Side-chain preferences of a nanobody directed at an RsiV family protein

The target, an RsiV family protein from Eubacteriales: QLNLPIFFKDSRYIRAISDNIKEQMRNQIKKDDTKSYFIDQDKDSPVKDFESINKYQDFYFNKNGNLVISFDEYEVAPGYMGAVEFVIPNKVIKRLR

The starting nanobody: QVQLQESGGGLVQAGGSLRLSCAASGTSRNPNRMGWYRQAPGKERELVASIYGRRITKYADSVKGRFTISRDNAKNTVYLQMNSLKPEDTAVYYCAVIAPDIFSREPSQYYWGQGTQVTVSS

This is the structural model for those sequences.
Amino acid sequence: QLNLPIFFKDSRYIRAISDNIKEQMRNQIKKDDTKSYFIDQDKDSPVKDFESINKYQDFYFNKNGNLVISFDEYEVAPGYMGAVEFVIPNKVIKRLR
Amino acid sequence: QVQLQESGGGLVQAGGSLRLSCAASGTSRNPNRMGWYRQAPGKERELVASIYGRRITKYADSVKGRFTISRDNAKNTVYLQMNSLKPEDTAVYYCAVIAPDIFSREPSQYYWGQGTQVTVSS
């Protein structure tokens, strides 16, 4: 499997994608009170907040050519959320490719 | 098993303020989401304000700028500071918490308080 760095010229893609994912998570939490992610948790939380992807992150490109970042069950959300994916808008990454 | 103890409701003149509080007990895990809903006679229960984690807040449009939700350092207690109260804020206010088990595949479940009456006279 190819790794993310192959598709990017600029190392800042990790932060750009990670910040966009967290923005999407916060928006989902605000819009749908059945949604939970490990972000902005209280200090006593038993699991760490999601902060960043790494260069070995699972991903694919969908039929429209957009980057999709995938996470396994429990990786960034409670078990009832299952495995989750985030479509990354092209504008977030186009200058870093 | 989660128990909610609400306080702070009452009668107040328009333009006044009230502070509601709700303490959650009977859970081994801190709820990720706590909040306040209200129901006026003849209307459906509606969200007033909620807080997820330490700082992700949501407000009904009708209360933005007037109400503030917060939780204390113990995080099992949620507050609703209600300023500039209007007669249309009259309702029974219900505390709600979600106590998700982060390892469960079961959906989150809301726990509800008994409600506290807020009456705003003109």

The site consists mostly of target loops, rich in aspartates but with nonpolar surface at Phe38, Pro46, Val47 and Pro78. Target helices contribute Arg26, Ile29, Lys30, Gly79 and Tyr80. The nanobody's CDR1 meets target Asp33, CDR2 spans target Ile29 and Asp40, and CDR3 reaches target Tyr80. Residues are numbered sequentially along each chain, without an antibody scheme. Every structure and binding outcome here is computed rather than measured. Each round modifies the parent, the best design up to that point.

Round 1 makes the substitution Ile56→Asn in CDR2, and predicted binding is reduced. Ile56 rests against target Arg26, Ile29, Lys30, Ile39 and Asp40. The variant cannot be placed reliably, but a polar amide probably covers this surface less well than a branched hydrocarbon does. The starting design remains the parent.

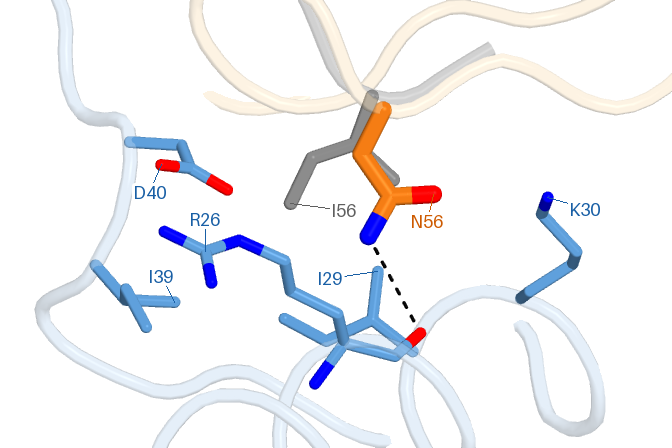
Ile56→Asn beside target Arg26, Ile29, Lys30, Ile39 and Asp40, with the old side chain gray, the new one orange and the target blue. Throughout, dashed lines are the polar contacts of just the one model drawn; the discussion ignores those that don't recur across predictions.

In round 2, Gly53→Lys, Thr57→Asp and Ser104→Tyr together score far below the parent. In CDR2, Gly53 grazes target Asp40 and Gln41, and Thr57 grazes target Lys30. Ser104 in CDR3 shares a backbone hydrogen bond with target Tyr80. With no dependable model of the variant, these modest contacts leave the loss unexplained.

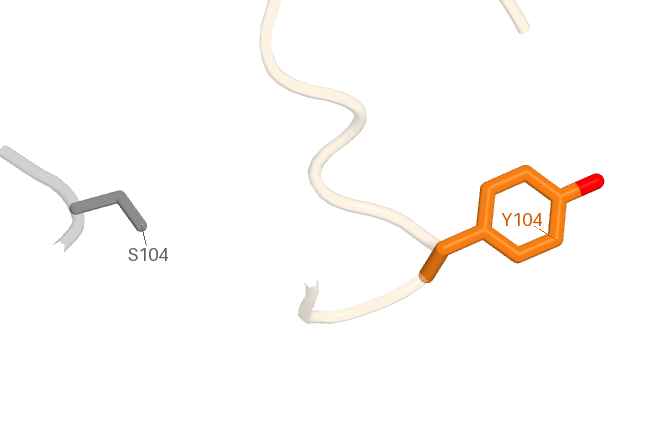
Ser104→Tyr, overlaid on the parent's pose, with no target residue near enough to draw.

Round 3 tests Arg33→Ala in CDR1, and the predicted effect is strongly negative. Arg33 lies against target Asp33 and hydrogen-bonds to the target backbone at Ile29, Asp33 and Lys35. Alanine has neither the reach nor the side-chain donors for this, and no clear binding mode emerges. The arginine therefore appears to anchor the nanobody where the target helix gives way to a loop.

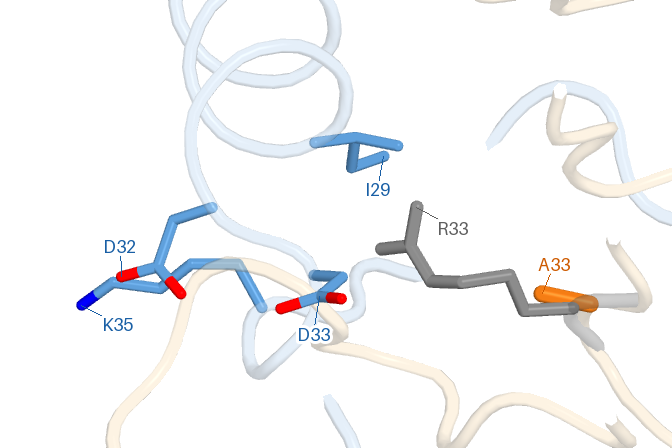
Arg33→Ala, overlaid on the parent's pose, with target Ile29, Asp32, Asp33 and Lys35.

Tyr52→His, Ser104→Met and Tyr110→Ser, combined in round 4, are predicted to weaken binding greatly. Tyr52 in CDR2 contacts target Ile29 and Ser36 and hydrogen-bonds to the backbone of target Tyr37, while Tyr110 in CDR3 bonds to target Asp33. The shorter replacements may fail to reach these partners, although the variant's placement is uncertain and Met104 could also contribute.

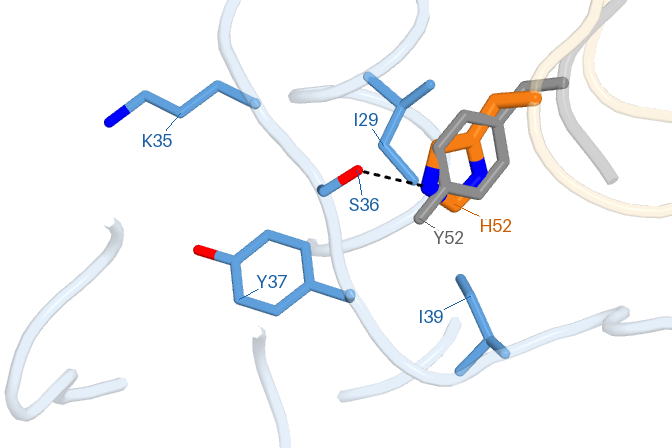
Tyr52→His with target Ile29, Lys35, Ser36, Tyr37 and Ile39.

With Arg33→Thr, Ile102→Asn and Ser108→Tyr in round 5, predicted binding is much reduced. In the parent's CDR3, Ile102 sits against target Phe38, Pro46 and Val47, and Ser108 hydrogen-bonds to target Tyr80. No reliable complex is obtained. Losing Arg33 could be enough, and a polar asparagine facing a nonpolar patch plausibly adds to the cost.

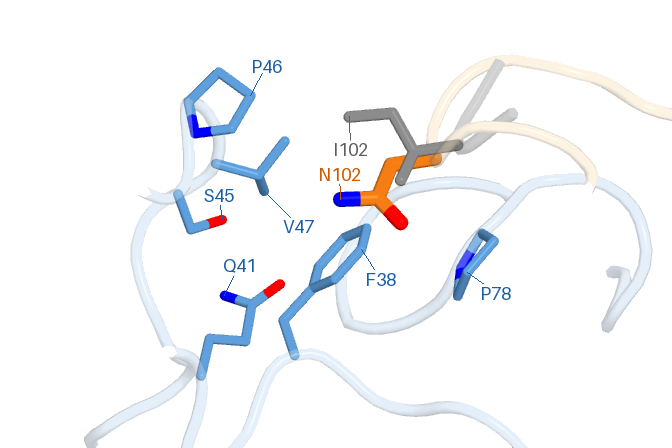
Ile102→Asn near target Phe38, Pro46, Val47 and Pro78.

Round 6 combines Arg33→Tyr, Tyr52→Ala and Ile102→Asn, and scores far below the parent. Tyrosine cannot reproduce arginine's array of hydrogen-bond donors, and alanine lacks the ring that covers target Ile29 and Ser36. With the nonpolar Ile102 also gone, all three CDRs presumably suffer, though the variant's contacts cannot be determined.

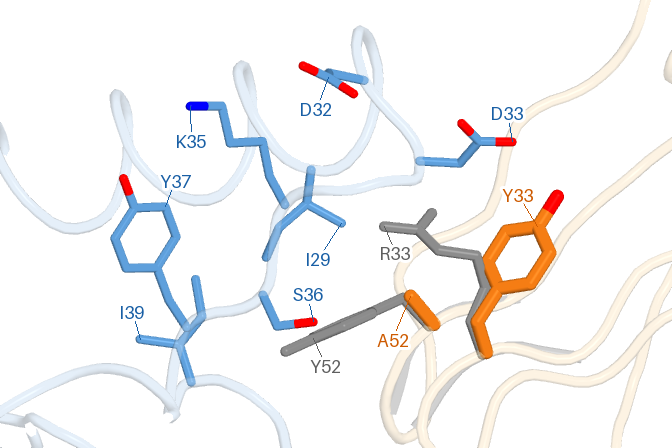
Arg33→Tyr and Tyr52→Ala, overlaid on the parent's pose, near target Ile29, Asp33, Ser36 and Tyr37.

For Arg33→Lys, Gly53→Asn and Ser108→Ala in round 7, the predicted effect is strongly negative. Lysine retains the charge beside target Asp33 but lacks the flat guanidinium group suited to bridging backbone carbonyls. Charge alone may thus be insufficient. The inference is tentative, because the pose is unresolved and the nanobody also loses a glycine and the hydroxyl of Ser108.

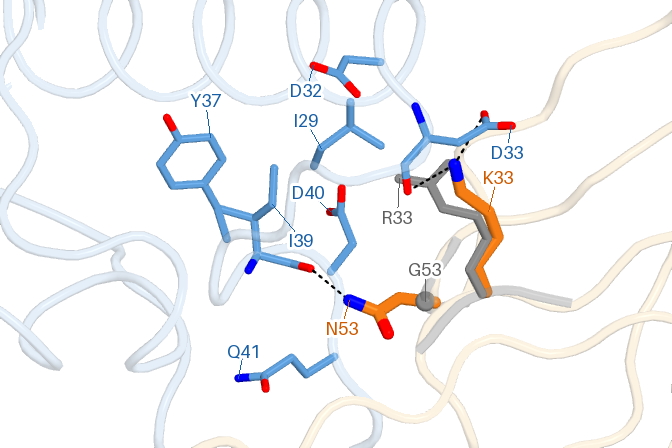
Arg33→Lys and Gly53→Asn near target Ile29, Asp33, Asp40 and Gln41.

Round 8 makes Thr57→Asp alone, and predicted binding is sharply reduced. The faint contact of Thr57 with target Lys30 does not explain this, and the variant has no trustworthy pose. Threonine may support the shape of CDR2. Whatever the cause, this substitution could by itself account for round 2.

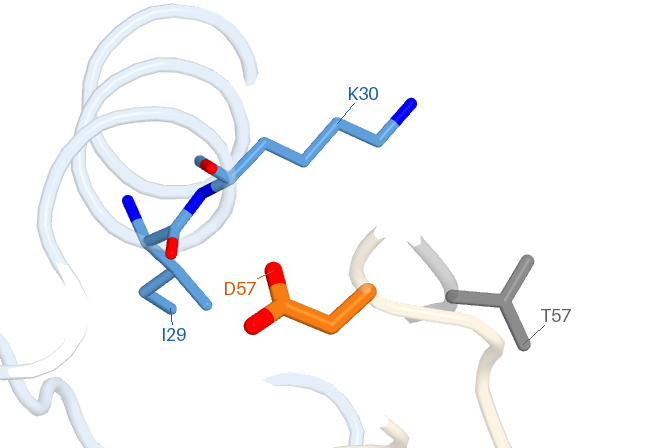
Thr57→Asp, overlaid on the parent's pose, with target Ile29 and Lys30.

The round 9 variant, carrying Arg55→Phe, Ile102→Phe and Ser104→Tyr, scores below the parent. Arg55 in CDR2 forms a salt bridge with target Asp40 but lies near the like charge of target Arg26, and phenylalanine would remove both attraction and repulsion. A ring may also fit poorly in place of Ile102. The modelled complex is too uncertain to decide between these causes.

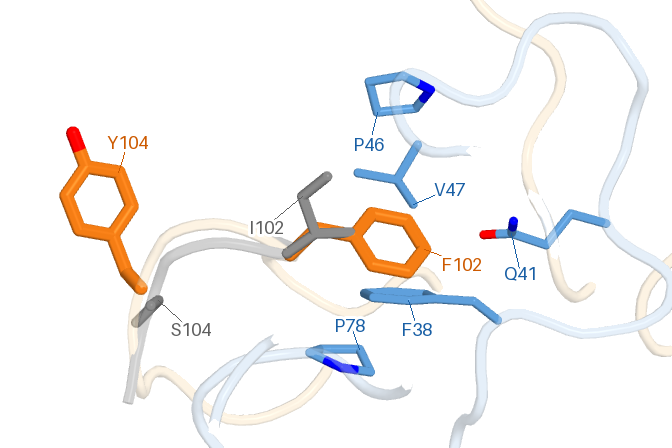
Ile102→Phe and Ser104→Tyr, with target Phe38, Pro46, Val47 and Pro78.

Round 10 introduces Pro100→Val in CDR3, and predicted binding is improved. Proline has no consistent target contact, whereas valine packs against target Pro78 and Tyr80, whose rings probably suit its compact hydrocarbon. Elsewhere, binder Asn32 gains a hydrogen bond to target Ser36, and binder Phe103 and Arg105 meet target Pro46 and Gly79, respectively. CDR3 gives up backbone hydrogen bonds to target Gly79 and Tyr74, suggesting that the loop resettles. Val100 is carried forward.

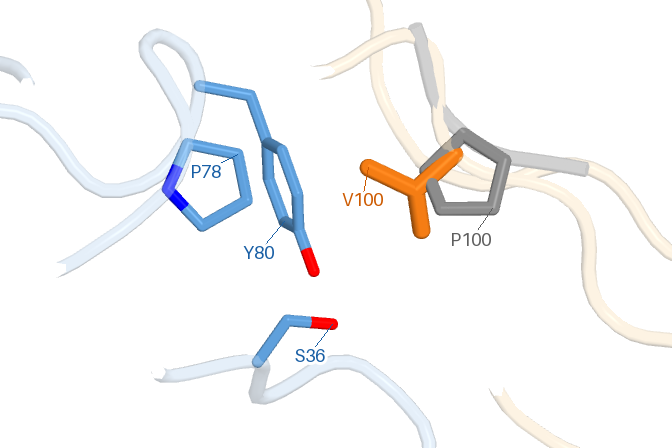
Pro100→Val with target Ser36, Pro78 and Tyr80.

Thr57→Tyr, in round 11, is predicted to weaken binding relative to this new parent. Like threonine, tyrosine only brushes target Lys30. Binder Lys58 gains a salt bridge to target Asp33, but the contacts just acquired by binder Asn32, Phe103 and Arg105 disappear. As both aspartate and tyrosine fare poorly here, Thr57 may act indirectly, by positioning its neighbours.

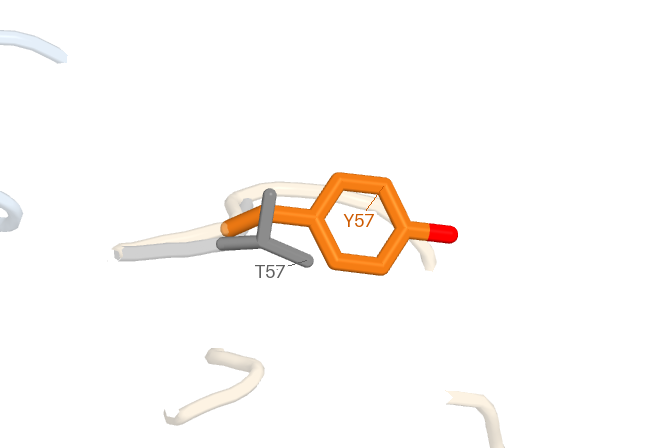
Thr57→Tyr, with no target residue near enough to draw.

Round 12 brings together Arg33→Ala, Glu106→Pro and Tyr110→Ile, with a large negative predicted effect. Arg33 and Tyr110 both engage target Asp33, and neither replacement side chain can hydrogen-bond. Glu106 in CDR3 merely skims target Tyr80, though proline could constrain the loop. The variant finds no convincing pose, as with Arg33→Ala alone.

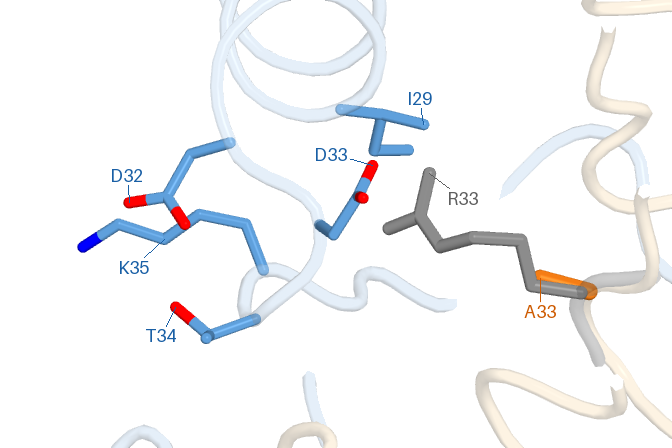
Arg33→Ala, overlaid on the parent's pose, near target Ile29, Asp33, Thr34 and Lys35.

In round 13, Asn32→Tyr, Gly53→Arg and Ser108→His score far below the parent. Tyr32 in CDR1 trades the hydrogen bond to target Ser36 for packing, and His108 lies against target Thr34 and Tyr80. Arg53 hydrogen-bonds to target Gln41 and the Ile39 backbone and pairs with target Asp49. However, binder Arg54 loses its backbone hydrogen bond, packing and salt bridge with target Asp40. The new contacts may displace more valuable ones.

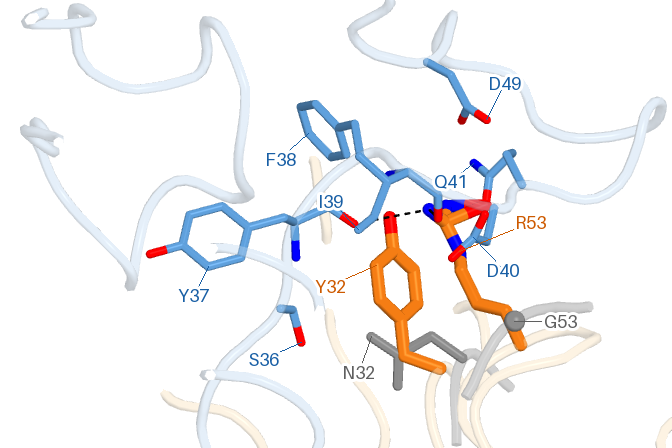
Gly53→Arg and Asn32→Tyr near target Ser36, Ile39, Asp40, Gln41 and Asp49.

Round 14 applies Arg29→Tyr, Gly53→Lys and Arg105→Val, and predicted binding is greatly reduced. Arg29 in CDR1 has no stable partner, but Arg105 in CDR3 touches target Gly79 and forms a salt bridge with target Glu73, which valine cannot make. That loss and crowding at binder position 53 are both plausible causes, with no reliable structure to distinguish them.

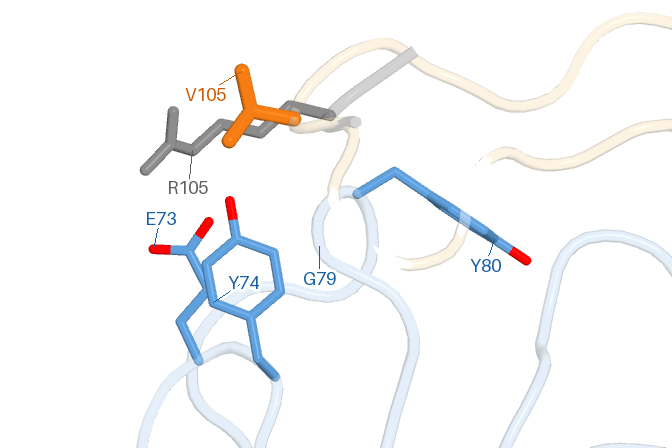
Arg105→Val with target Glu73, Tyr74, Gly79 and Tyr80.

Asn30→Trp, Pro31→Ile and Ile56→Asn, in round 15, are predicted to strengthen binding. Asn30 in CDR1 only grazes target Asp42 and Asp44, whereas Trp30 spreads over target Ser36, Phe38, Gln41, Pro46, Val47 and Pro78 and hydrogen-bonds to Gln41. Ile31 makes no lasting contact, and Asn56 retains only light contact with the target helix and Asp40. The broad indole is thus the likeliest source of the gain, especially as Ile56→Asn alone is unfavourable in round 1, but its effect is not isolated. Framework Asn73 also gains a hydrogen bond to target Asp42, while binder Arg54 and Arg71 lose salt bridges. All three substitutions pass into the parent.

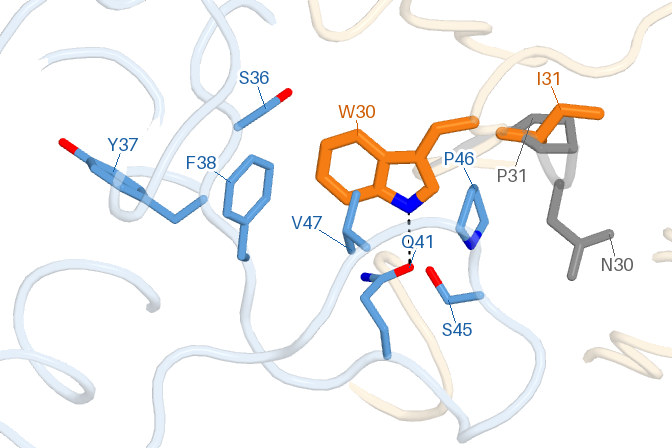
Asn30→Trp and Pro31→Ile, with the earlier binder overlaid on the new pose, near target Ser36, Phe38, Gln41, Pro46 and Val47.

Round 16 tests Tyr52→Trp, Phe103→Leu and Tyr110→Glu, and the variant scores far below the parent. Trp52 contacts target Arg26, Ile29, Ile39 and Asp40 but lacks tyrosine's bond to the target Tyr37 backbone. Leu103 in CDR3 hardly reaches target Tyr74, against which phenylalanine packs. Glu110 loses contact with target Asp33, perhaps through charge repulsion, and binder Arg33 loses its bond to the target Lys35 backbone.

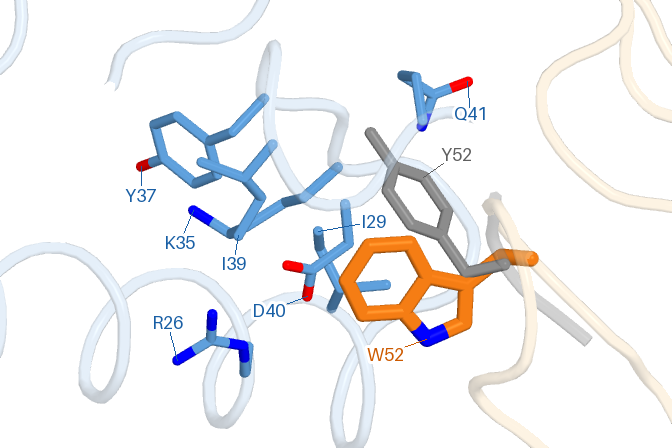
Tyr52→Trp near target Arg26, Ile29, Tyr37, Ile39 and Asp40.

With Trp30→Thr, Val100→Ser and Ser108→Tyr in round 17, the predicted effect is negative. Thr30 reduces the tryptophan's wide footprint to a slight touch on target Pro46, and Ser100 keeps target Tyr80 but loses Pro78. Tyr108 lies against target Thr34 and Tyr80, which apparently does not make up for the uncovered nonpolar surface.

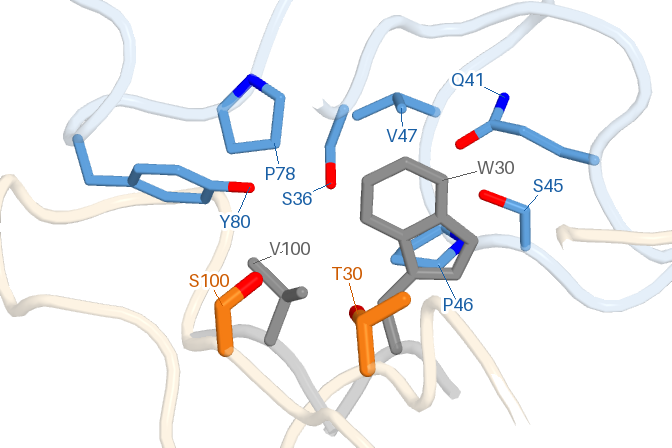
Trp30→Thr and Val100→Ser near target Pro46, Val47, Pro78 and Tyr80.

Round 18 makes Asn32→Leu, Arg55→Glu and Ser108→Trp, and predicted binding is much reduced. Leu32 touches target Ser36 without the former hydrogen bond. Glu55 removes the like charge near target Arg26 but finds no steady partner. Trp108 packs against target Thr34 and Tyr80, forfeiting serine's bond to the latter. Binder Trp30 also loses target Ser36 and Pro78, so the substitutions may disturb neighbouring packing too.

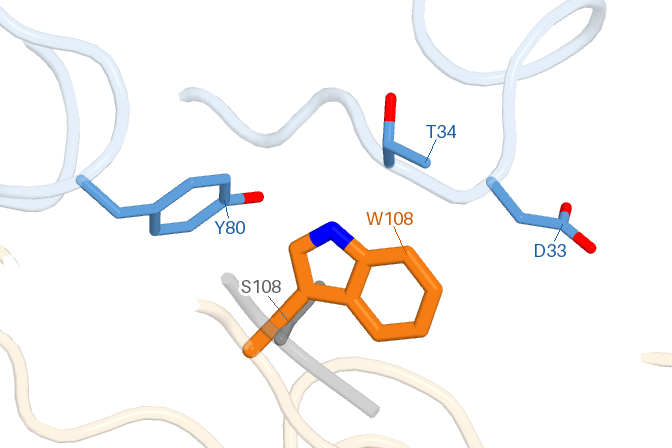
Ser108→Trp with target Asp33, Thr34 and Tyr80.

The best design is that of round 15, which carries Asn30→Trp, Pro31→Ile, Ile56→Asn and Pro100→Val. Its interface is modelled with confidence, and its predicted binding is greatly improved over the start.

Its sequence: QVQLQESGGGLVQAGGSLRLSCAASGTSRWINRMGWYRQAPGKERELVASIYGRRNTKYADSVKGRFTISRDNAKNTVYLQMNSLKPEDTAVYYCAVIAVDIFSREPSQYYWGQGTQVTVSS

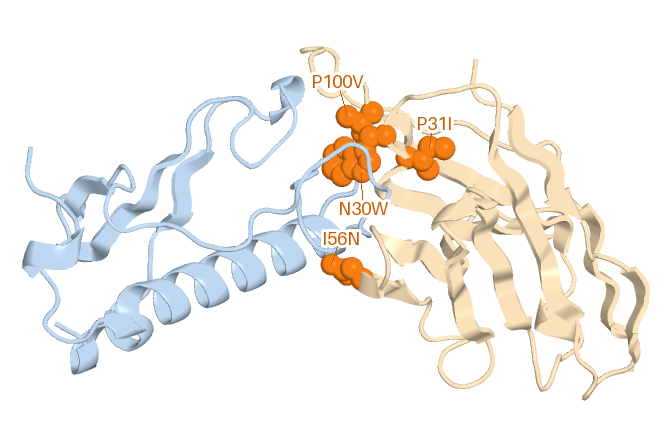
The whole final complex, with the target pale blue, the binder pale orange and the side chains that differ from the start as orange spheres.

For this target, the predictions favour a binder that covers the nonpolar surface while keeping its hydrogen bonds to the loops. Coverage comes from a large aromatic at binder position 30, over target Phe38, Pro46 and Val47, and from branched aliphatic residues at binder positions 100 and 102, near target Pro78. The polar contacts centre on binder Arg33, with binder Tyr110 also engaging target Asp33 and binder Tyr52 reaching the target backbone. Single substitutions support Arg33, Thr57 and Val100 directly. They also favour isoleucine over asparagine at position 56 in the starting design, although restoring it in the final one is untested.

The other preferences rest on combined substitutions and are less certain. They point to small hydrogen-bonding residues at binder positions 32 and 108, an aromatic at 103 against target Tyr74, and a positive charge at 105 opposite target Glu73. The predictions disfavour replacing the binder's Arg33 or Thr57, enlarging its Gly53, placing an acid beside target Asp33, and exchanging an existing hydrogen bond for bulk alone.